# Shaping a nanobody against an acyl carrier protein

The starting design is a nanobody of 124 residues that sits against a mostly helical surface of an acyl carrier protein from Hyphomicrobiales. Every structure and binding outcome here is computed, and none is measured.

Target: MSDYSILDITTPVAGYIRRIGELDDDVVVAGGSNIAEDLGIDSLARIDLVVLIEKHFDVVFDEAEMVEVTTVQELFDVIQRALAGR

Starting nanobody: QVQLVESGGGLVQPGGSLRLSCAASGFTFSDYVLGWFRQDPGKEREFVAALLGSGGLTAYADSVKGRFTISRDNAKNTLYLQMNNPKPEDTAVYYCARAEISGNRLRLSSFDYWGQGTQVTVSS

The two are predicted to dock like this:
């Protein structure tokens, strides 16, 4: 298991979500937030988000697993699994 | 020099199929996002599909999901768009393009090199 705490995952990922989604400061990024519908990250922008996360954590995600991600919590779960499998 | 050259456009019947090709030179796909866009006269170019050159990540416009497939052949340095079950609203000039991965939101302006375009006409 890597030494990553949950905050070591959630803090940078929320930052990337805000940057890619171009979110106003008052928008809440919560685990239940829908990445596309609530946070404005369409399928093209999703490529950018995933690449930023892959570079940050030095991991490669399984596309089949990533395709099913809809919410922020699901994204965190995929990241945690990828870190556990290093 | 970076070049992108589309081919394979033409007339197609609704419900048929057509495969577009984009021959690329002057760069390796692995550092870029490769995309297909389309344009009606007098309108802005519209996103159709994209793939990450270093991996298997793909993206599709909602209007083409389940009908179109983006793919690549690294040995031929060629990007493809397989158009199944085309509809009259898919009639457009289709362009391939590339974008650097910059850490900022990808949008139309992120794509720095474009092909000349190939016309696809879906008969009504």
């Amino acid at each position: 298991m890597s030494d990553y705490s949950i905050l070591d995952i959630t803090t940078p990922v929320a930052g990337y979500i805000r940057r890619i989604g171009e979110l106003d400061d008052d928008v809440v990024v919560a685990g239940g937030s829908n990445i596309a519908e609530d946070l404005g990250i369409d399928s093209l922008a999703r490529i950018d988000l995933v690449v930023l996360i892959e570079k940050h954590f030095d991991v490669v995600f399984d596309e089949a697993e990533m395709v099913e991600v809809t919410t922020v919590q699901e994204l965190f779960d995929v990241i945690q699994r990828a870190l556990a499998g290093r | 020099q970076v070049q992108l050259v589309e081919s394979g456009g033409g007339l197609v019947q609704p419900g048929g199929s057509l495969r577009l090709s984009c021959a690329a030179s002057g760069f390796t796909f692995s550092d870029y996002v490769l995309g297909w866009f389309r344009q009606d006269p007098g309108k802005e170019r519209e996103f159709v599909a994209a793939l990450l050159g270093s991996g298997g990540l793909t993206a599709y416009a909602d209007s083409v999901k389940g009908r179109f497939t983006i793919s690549r052949d690294n040995a031929k340095n060629t990007l493809y768009l397989q158009m199944n079950n085309p509809k009259p609203e898919d009639t457009a000039v289709y362009y391939c393009a590339r974008a650097e991965i910059s850490g900022n939101r990808l949008r139309l302006s992120s794509f720095d090199y474009w092909g000349q375009g190939t016309q696809v006409t879906v008969s009504s």

Numbering runs sequentially along each chain, with no antibody scheme. The binder's CDR2 and nearby framework cover the target's Ser43, Leu44, Ile47, Val50 and Val51, while CDR3 reaches its Arg19, Glu22 and Asp48. Each round makes replacements in the best design so far, called the reference, and compares the variant with it.

## Round 1: Asn104Leu/Arg105Ser

Once Asn104Leu/Arg105Ser is made, the binder is predicted to grip the target more loosely than the reference does. In CDR3, Asn104 only grazes the target, but Arg105 forms a salt bridge with the target's Asp42 and hydrogen bonds to the backbone of its Ile20 and Gly40. Serine is probably too short to do this work, though the variant has no reliable pose and either replacement could contribute.

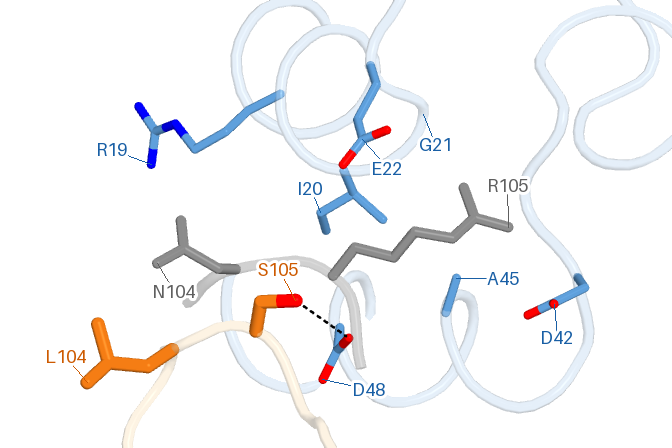
Asn104Leu/Arg105Ser near the target's Ile20, Glu22 and Asp42, with old side chains gray, new ones orange and target residues blue. Throughout, dashed lines are the polar contacts of just the one model drawn; only those that persist from model to model count as bonds in the text.

## Round 2: Asn104Ser

The Asn104Ser variant is modelled to bind about as strongly as the reference, which stays in place. Serine, like asparagine, merely brushes the target's Ile20 and Asp48, so little seems to depend on which small polar residue sits here.

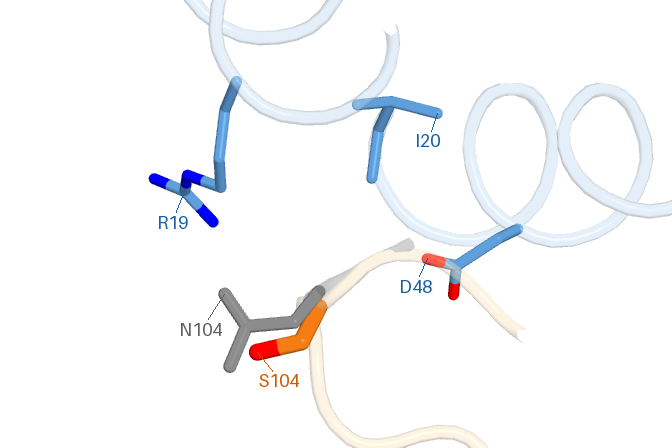
Asn104Ser beside the target's Arg19, Ile20 and Asp48.

## Round 3: Leu106Arg

The Leu106Arg variant is predicted to perform worse than the reference. Leu106, in CDR3, rests against the target's Leu44 and Asp48, and its backbone hydrogen bonds to that aspartate. Arginine could in principle pair with the acid, but no dependable pose emerges to explain the result.

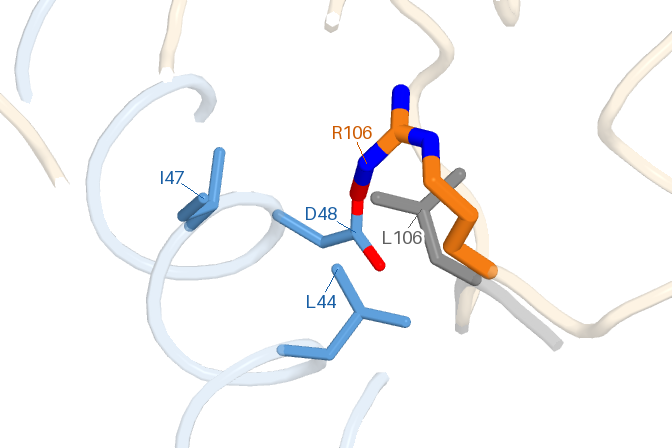
Leu106Arg beside the target's Leu44, Ile47 and Asp48.

## Round 4: Ile101Leu/Phe111His

If Ile101Leu/Phe111His is introduced, the computed verdict for binding is severe impairment. Both positions are in CDR3, where Ile101 meets the target's Val51 and Phe111 lightly touches its Leu44. A differently branched side chain or a more polar ring may disturb this hydrophobic fit, but the pose is uncertain and the two effects cannot be separated.

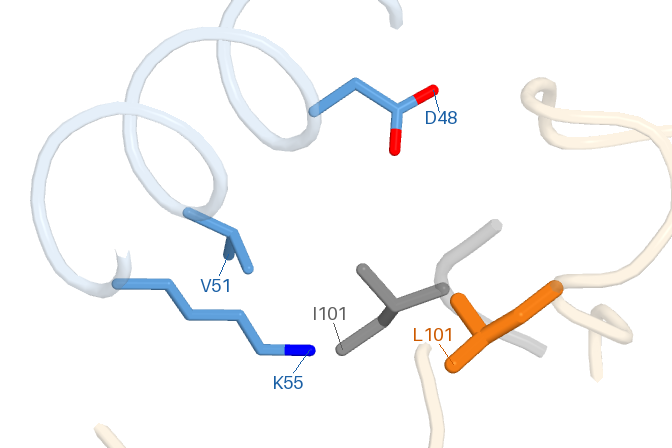
Ile101Leu laid onto the earlier pose, near the target's Asp48, Val51 and Lys55.

## Round 5: Leu52Glu/Arg105Gln

The expected consequence of Leu52Glu/Arg105Gln is greatly weakened binding. The binder's Leu52, in CDR2, covers the target's Ile47 and Val51, an unwelcoming place for a charge. Glutamine at 105, meanwhile, cannot form a salt bridge. Either could be costly, and the variant finds no convincing pose.

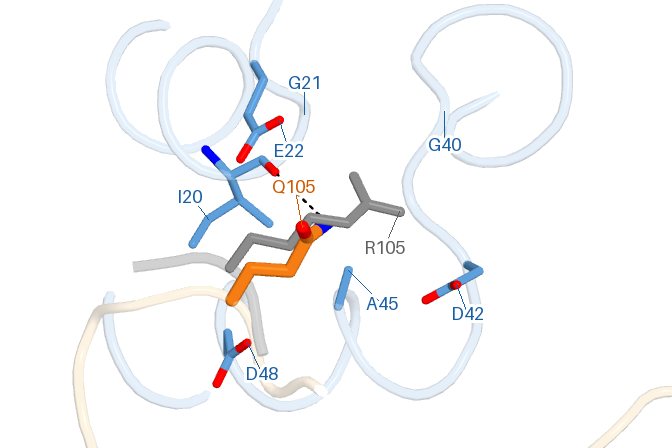
Arg105Gln near the target's Ile20, Glu22 and Asp42.

## Round 6: Gly55Arg/Gly103Glu

Introduced into this binder, Gly55Arg/Gly103Glu is a predicted improvement and becomes the reference. Gly55 in CDR2 has no steady contact, whereas arginine forms a salt bridge with the target's Glu54 and lies against its Val60. In CDR3, Gly103 offers the target's Arg19 a backbone hydrogen bond, and glutamate offers packing and a salt bridge instead.

The binder's Leu52 loses touch with the target's Ile47, but the new charge pairs plausibly outweigh that. The credit belongs to the two replacements together.

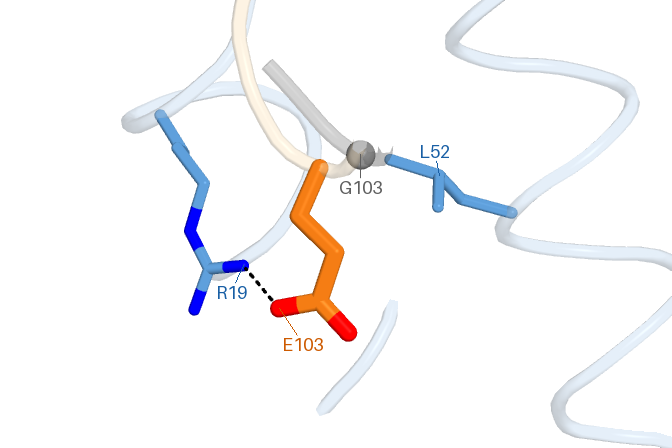
Gly103Glu beside the target's Arg19 and Leu52.

## Round 7: Leu52Val/Leu57Tyr

With Leu52Val/Leu57Tyr, the modelled grip is looser than that of the reference. In CDR2, valine keeps the contact with the target's Val51 and adds its Ile47. Tyrosine keeps the target's Ile47 and Val50 and adds its Glu63. The contacts do not explain the decline, and they show that touching more residues need not mean fitting better.

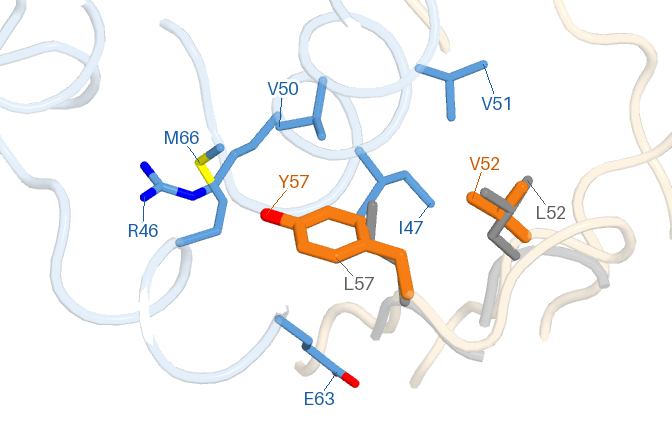
Leu52Val/Leu57Tyr against the target's Ile47, Val50, Val51 and Glu63.

## Round 8: Leu106Arg

Made in the reference carrying Arg55 and Glu103, Leu106Arg is predicted to bind more strongly, and it is carried forward. Arginine preserves leucine's packing on the target's Leu44 and forms a salt bridge with its Asp48. A long aliphatic stem with a charged tip suits such a mixed patch.

Nearby, the binder's Ile101 gains contact with the target's Asp48 and Leu52, and the backbone of Ser102 hydrogen bonds to that same aspartate. The binder's Arg55 leaves the target's Val60, and Arg105 leaves its Ile20. This replacement was a setback in round 3, so its value evidently depends on the earlier pair, perhaps through how CDR3 is seated.

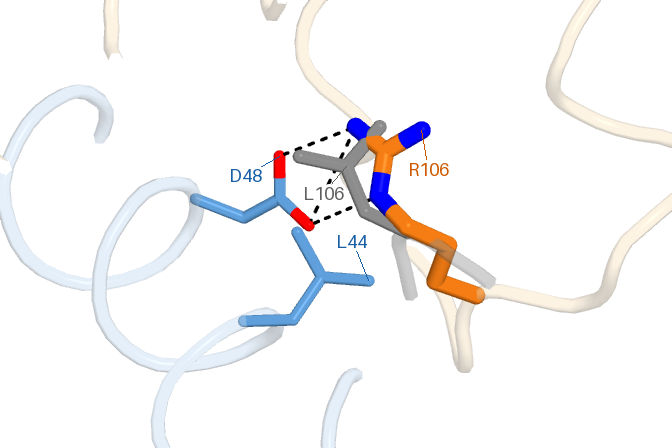
Leu106Arg against the target's Leu44 and Asp48.

## Round 9: Arg105Ile/Phe111Ile

The Arg105Ile/Phe111Ile variant performs far worse than the reference in prediction. The binder's Arg105 now pairs with the target's Glu22 and makes a backbone hydrogen bond with its Arg19, while Phe111 leans on its Leu44. The isoleucines remove a charge and an aromatic ring. No trustworthy pose remains to show which matters more.

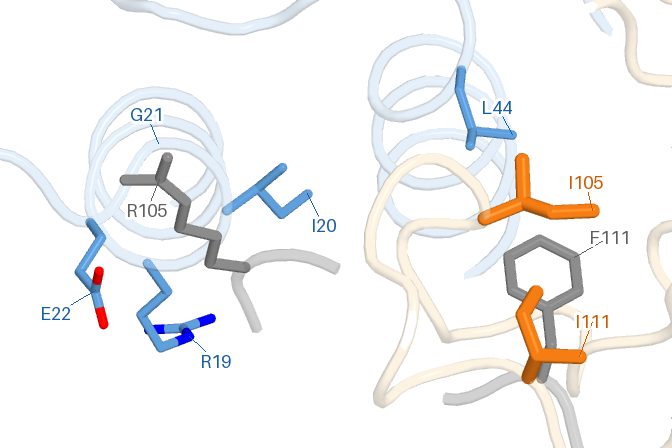
Arg105Ile/Phe111Ile laid onto the earlier pose, near the target's Arg19, Glu22 and Leu44.

## Round 10: Glu103Tyr

For Glu103Tyr, the computed verdict is a large impairment of binding. In the current reference, Glu103 rests on the target's Leu52. Tyrosine keeps that contact, reaches the target's Lys55 and makes a backbone hydrogen bond to its Arg19. However, the binder's Ile101 and Ser102 lose the contacts gained in round 8, suggesting that local gains come at the price of unseating the loop.

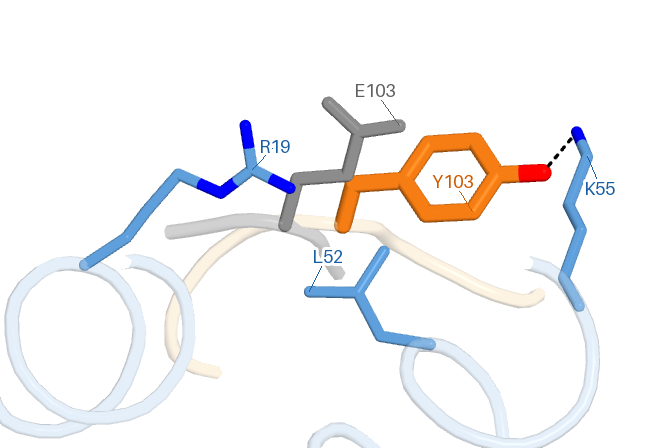
Glu103Tyr among the target's Arg19, Leu52 and Lys55.

## Round 11: Arg106Ser

The predicted consequence of Arg106Ser is much weaker binding. Serine gives up both the target's Leu44 and the salt bridge to its Asp48, and only skims its Glu22. The binder's Arg105 and Arg107 also lose their salt bridges to that glutamate, so Arg106 appears to anchor its neighbours too.

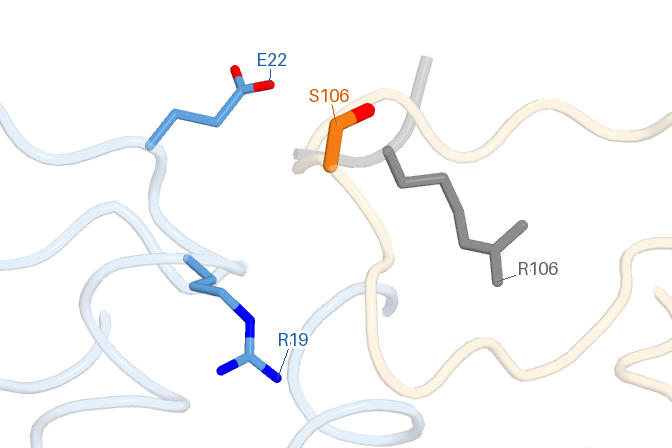
Arg106Ser near the target's Arg19 and Glu22, with the old binder laid onto the new pose.

## Round 12: Leu52Ile/Ile101Arg

Leu52Ile/Ile101Arg is a major setback for modelled binding. Both original residues press on the target's Val51, with the binder's Leu52 also meeting its Ile47, and Ile101 its Asp48 and Leu52. Arginine may be too large and polar for this spot, but there is no reliable pose and the isoleucine may share the blame.

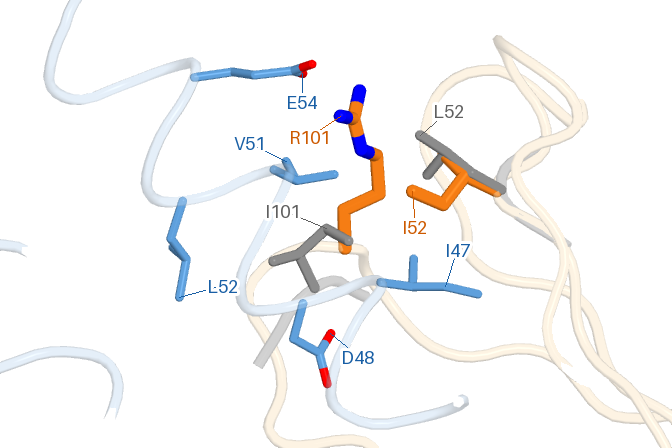
Leu52Ile/Ile101Arg laid onto the earlier pose, near the target's Ile47, Asp48, Val51 and Leu52.

## Round 13: Glu103Lys

Once Glu103Lys is made, the binder is expected to hold the target far more loosely. Lysine scarcely reaches the target's Leu52, where glutamate packs, and the binder's Ile101 and Ser102 lose the same contacts as with tyrosine. Both replacements remove a negative charge near the target's Arg19, which may help position the loop even without a steady salt bridge.

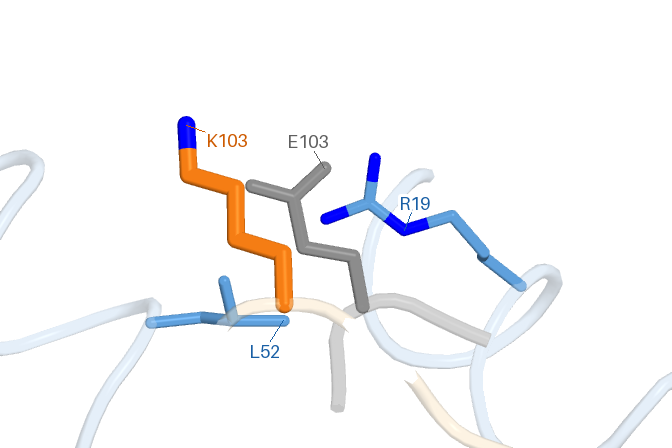
Glu103Lys beside the target's Arg19 and Leu52.

## Round 14: Leu57Arg

The Leu57Arg variant is computed to bind less strongly than the reference. Arginine keeps the target's Val50 and forms salt bridges with its Glu54 and Glu63, but abandons its Ile47. The binder's Arg55 loses its own bridge to Glu63, and Arg105 its backbone bond to the target's Arg19. The new arginine may be competing for acids that are already served, while sacrificing hydrophobic cover.

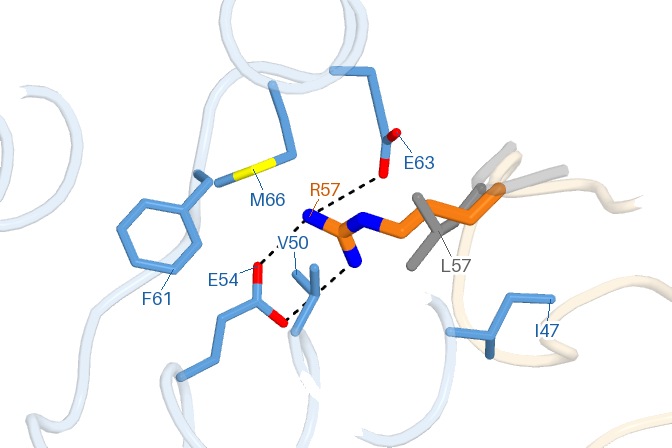
Leu57Arg among the target's Ile47, Val50, Glu54 and Glu63.

## Round 15: Ile101Thr/Ser102Val

The Ile101Thr/Ser102Val variant is predicted to fare far worse than the reference. Threonine keeps none of isoleucine's steady contacts. Valine packs against the target's Asp48 and Leu52 but lacks the backbone hydrogen bond that Ser102 makes to the aspartate. The binder's Glu103 and Arg105 also shed contacts, suggesting that the pair displaces much of CDR3.

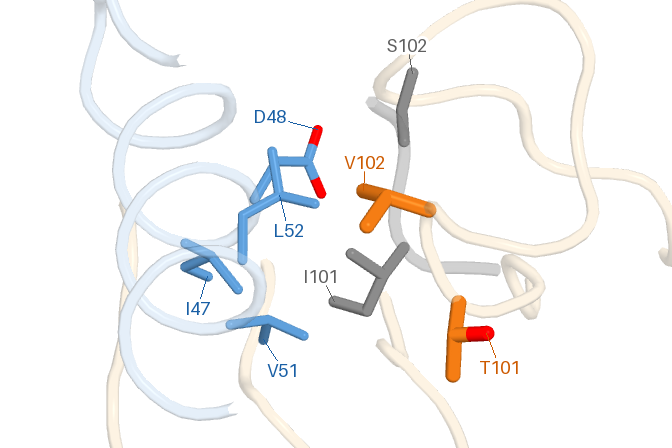
Ile101Thr/Ser102Val near the target's Asp48, Val51 and Leu52.

## Round 16: Val33Thr

If Val33Thr is introduced, the modelled verdict is severe impairment. Val33, in CDR1, only brushes the target's Leu44, Ile47 and Asp48, and threonine brushes just Ile47. Yet the binder's Ile101 and Ser102 again lose their round 8 contacts. Because the two side chains are similar in shape, the likely lesson is that CDR3 needs nonpolar support here.

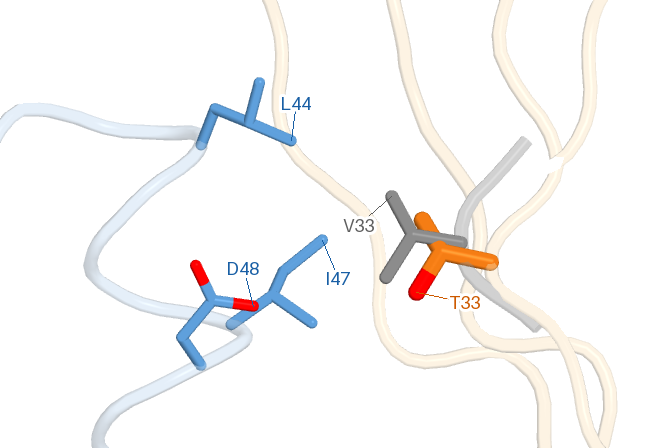
Val33Thr near the target's Leu44, Ile47 and Asp48.

## The resulting design

The best design is the round 8 reference, carrying Gly55Arg/Gly103Glu/Leu106Arg. It is predicted to bind far better than the starting nanobody, with moderate confidence in the interface.

Final nanobody: QVQLVESGGGLVQPGGSLRLSCAASGFTFSDYVLGWFRQDPGKEREFVAALLGSRGLTAYADSVKGRFTISRDNAKNTLYLQMNNPKPEDTAVYYCARAEISENRRRLSSFDYWGQGTQVTVSS

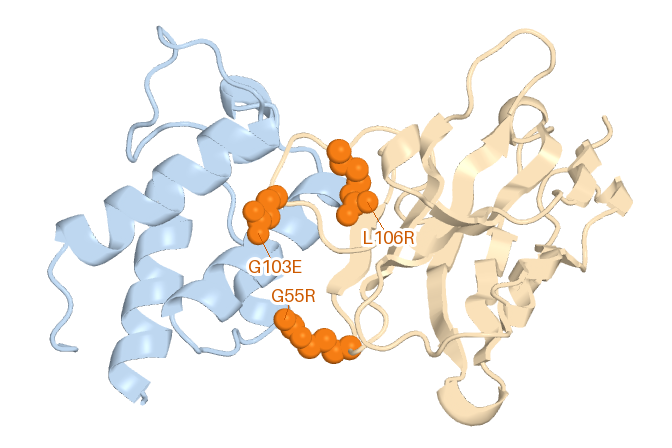
The whole final complex, with the target pale blue, the binder pale orange and the side chains that differ from the start as orange spheres.

## What this target wants from a binder

The predictions favor hydrophobic cover for the target's Leu44, Ile47, Val50, Val51 and Leu52. The binder supplies it through Phe47, Leu52, Leu57, Ile101 and Phe111, with Val33 as apparent support. Backbone hydrogen bonds from its Tyr60 and Ser102 reach the target's Ser43 and Asp48.

Around that patch, they favor arginines facing the target's acids: binder position 55 toward Glu54 and Glu63, positions 105 and 107 toward Glu22, and position 106 toward Asp48. The last helps only in the design that already has Arg55 and Glu103. Binder position 103 prefers glutamate to tyrosine or lysine, while 104 accepts asparagine or serine.

The predictions disfavor polar or charged replacements in the hydrophobic centre, a short side chain at 106, and variants lacking Arg105, although several of these lessons rest on paired replacements. Above all, they disfavor buying a new contact by disturbing the seating of CDR3.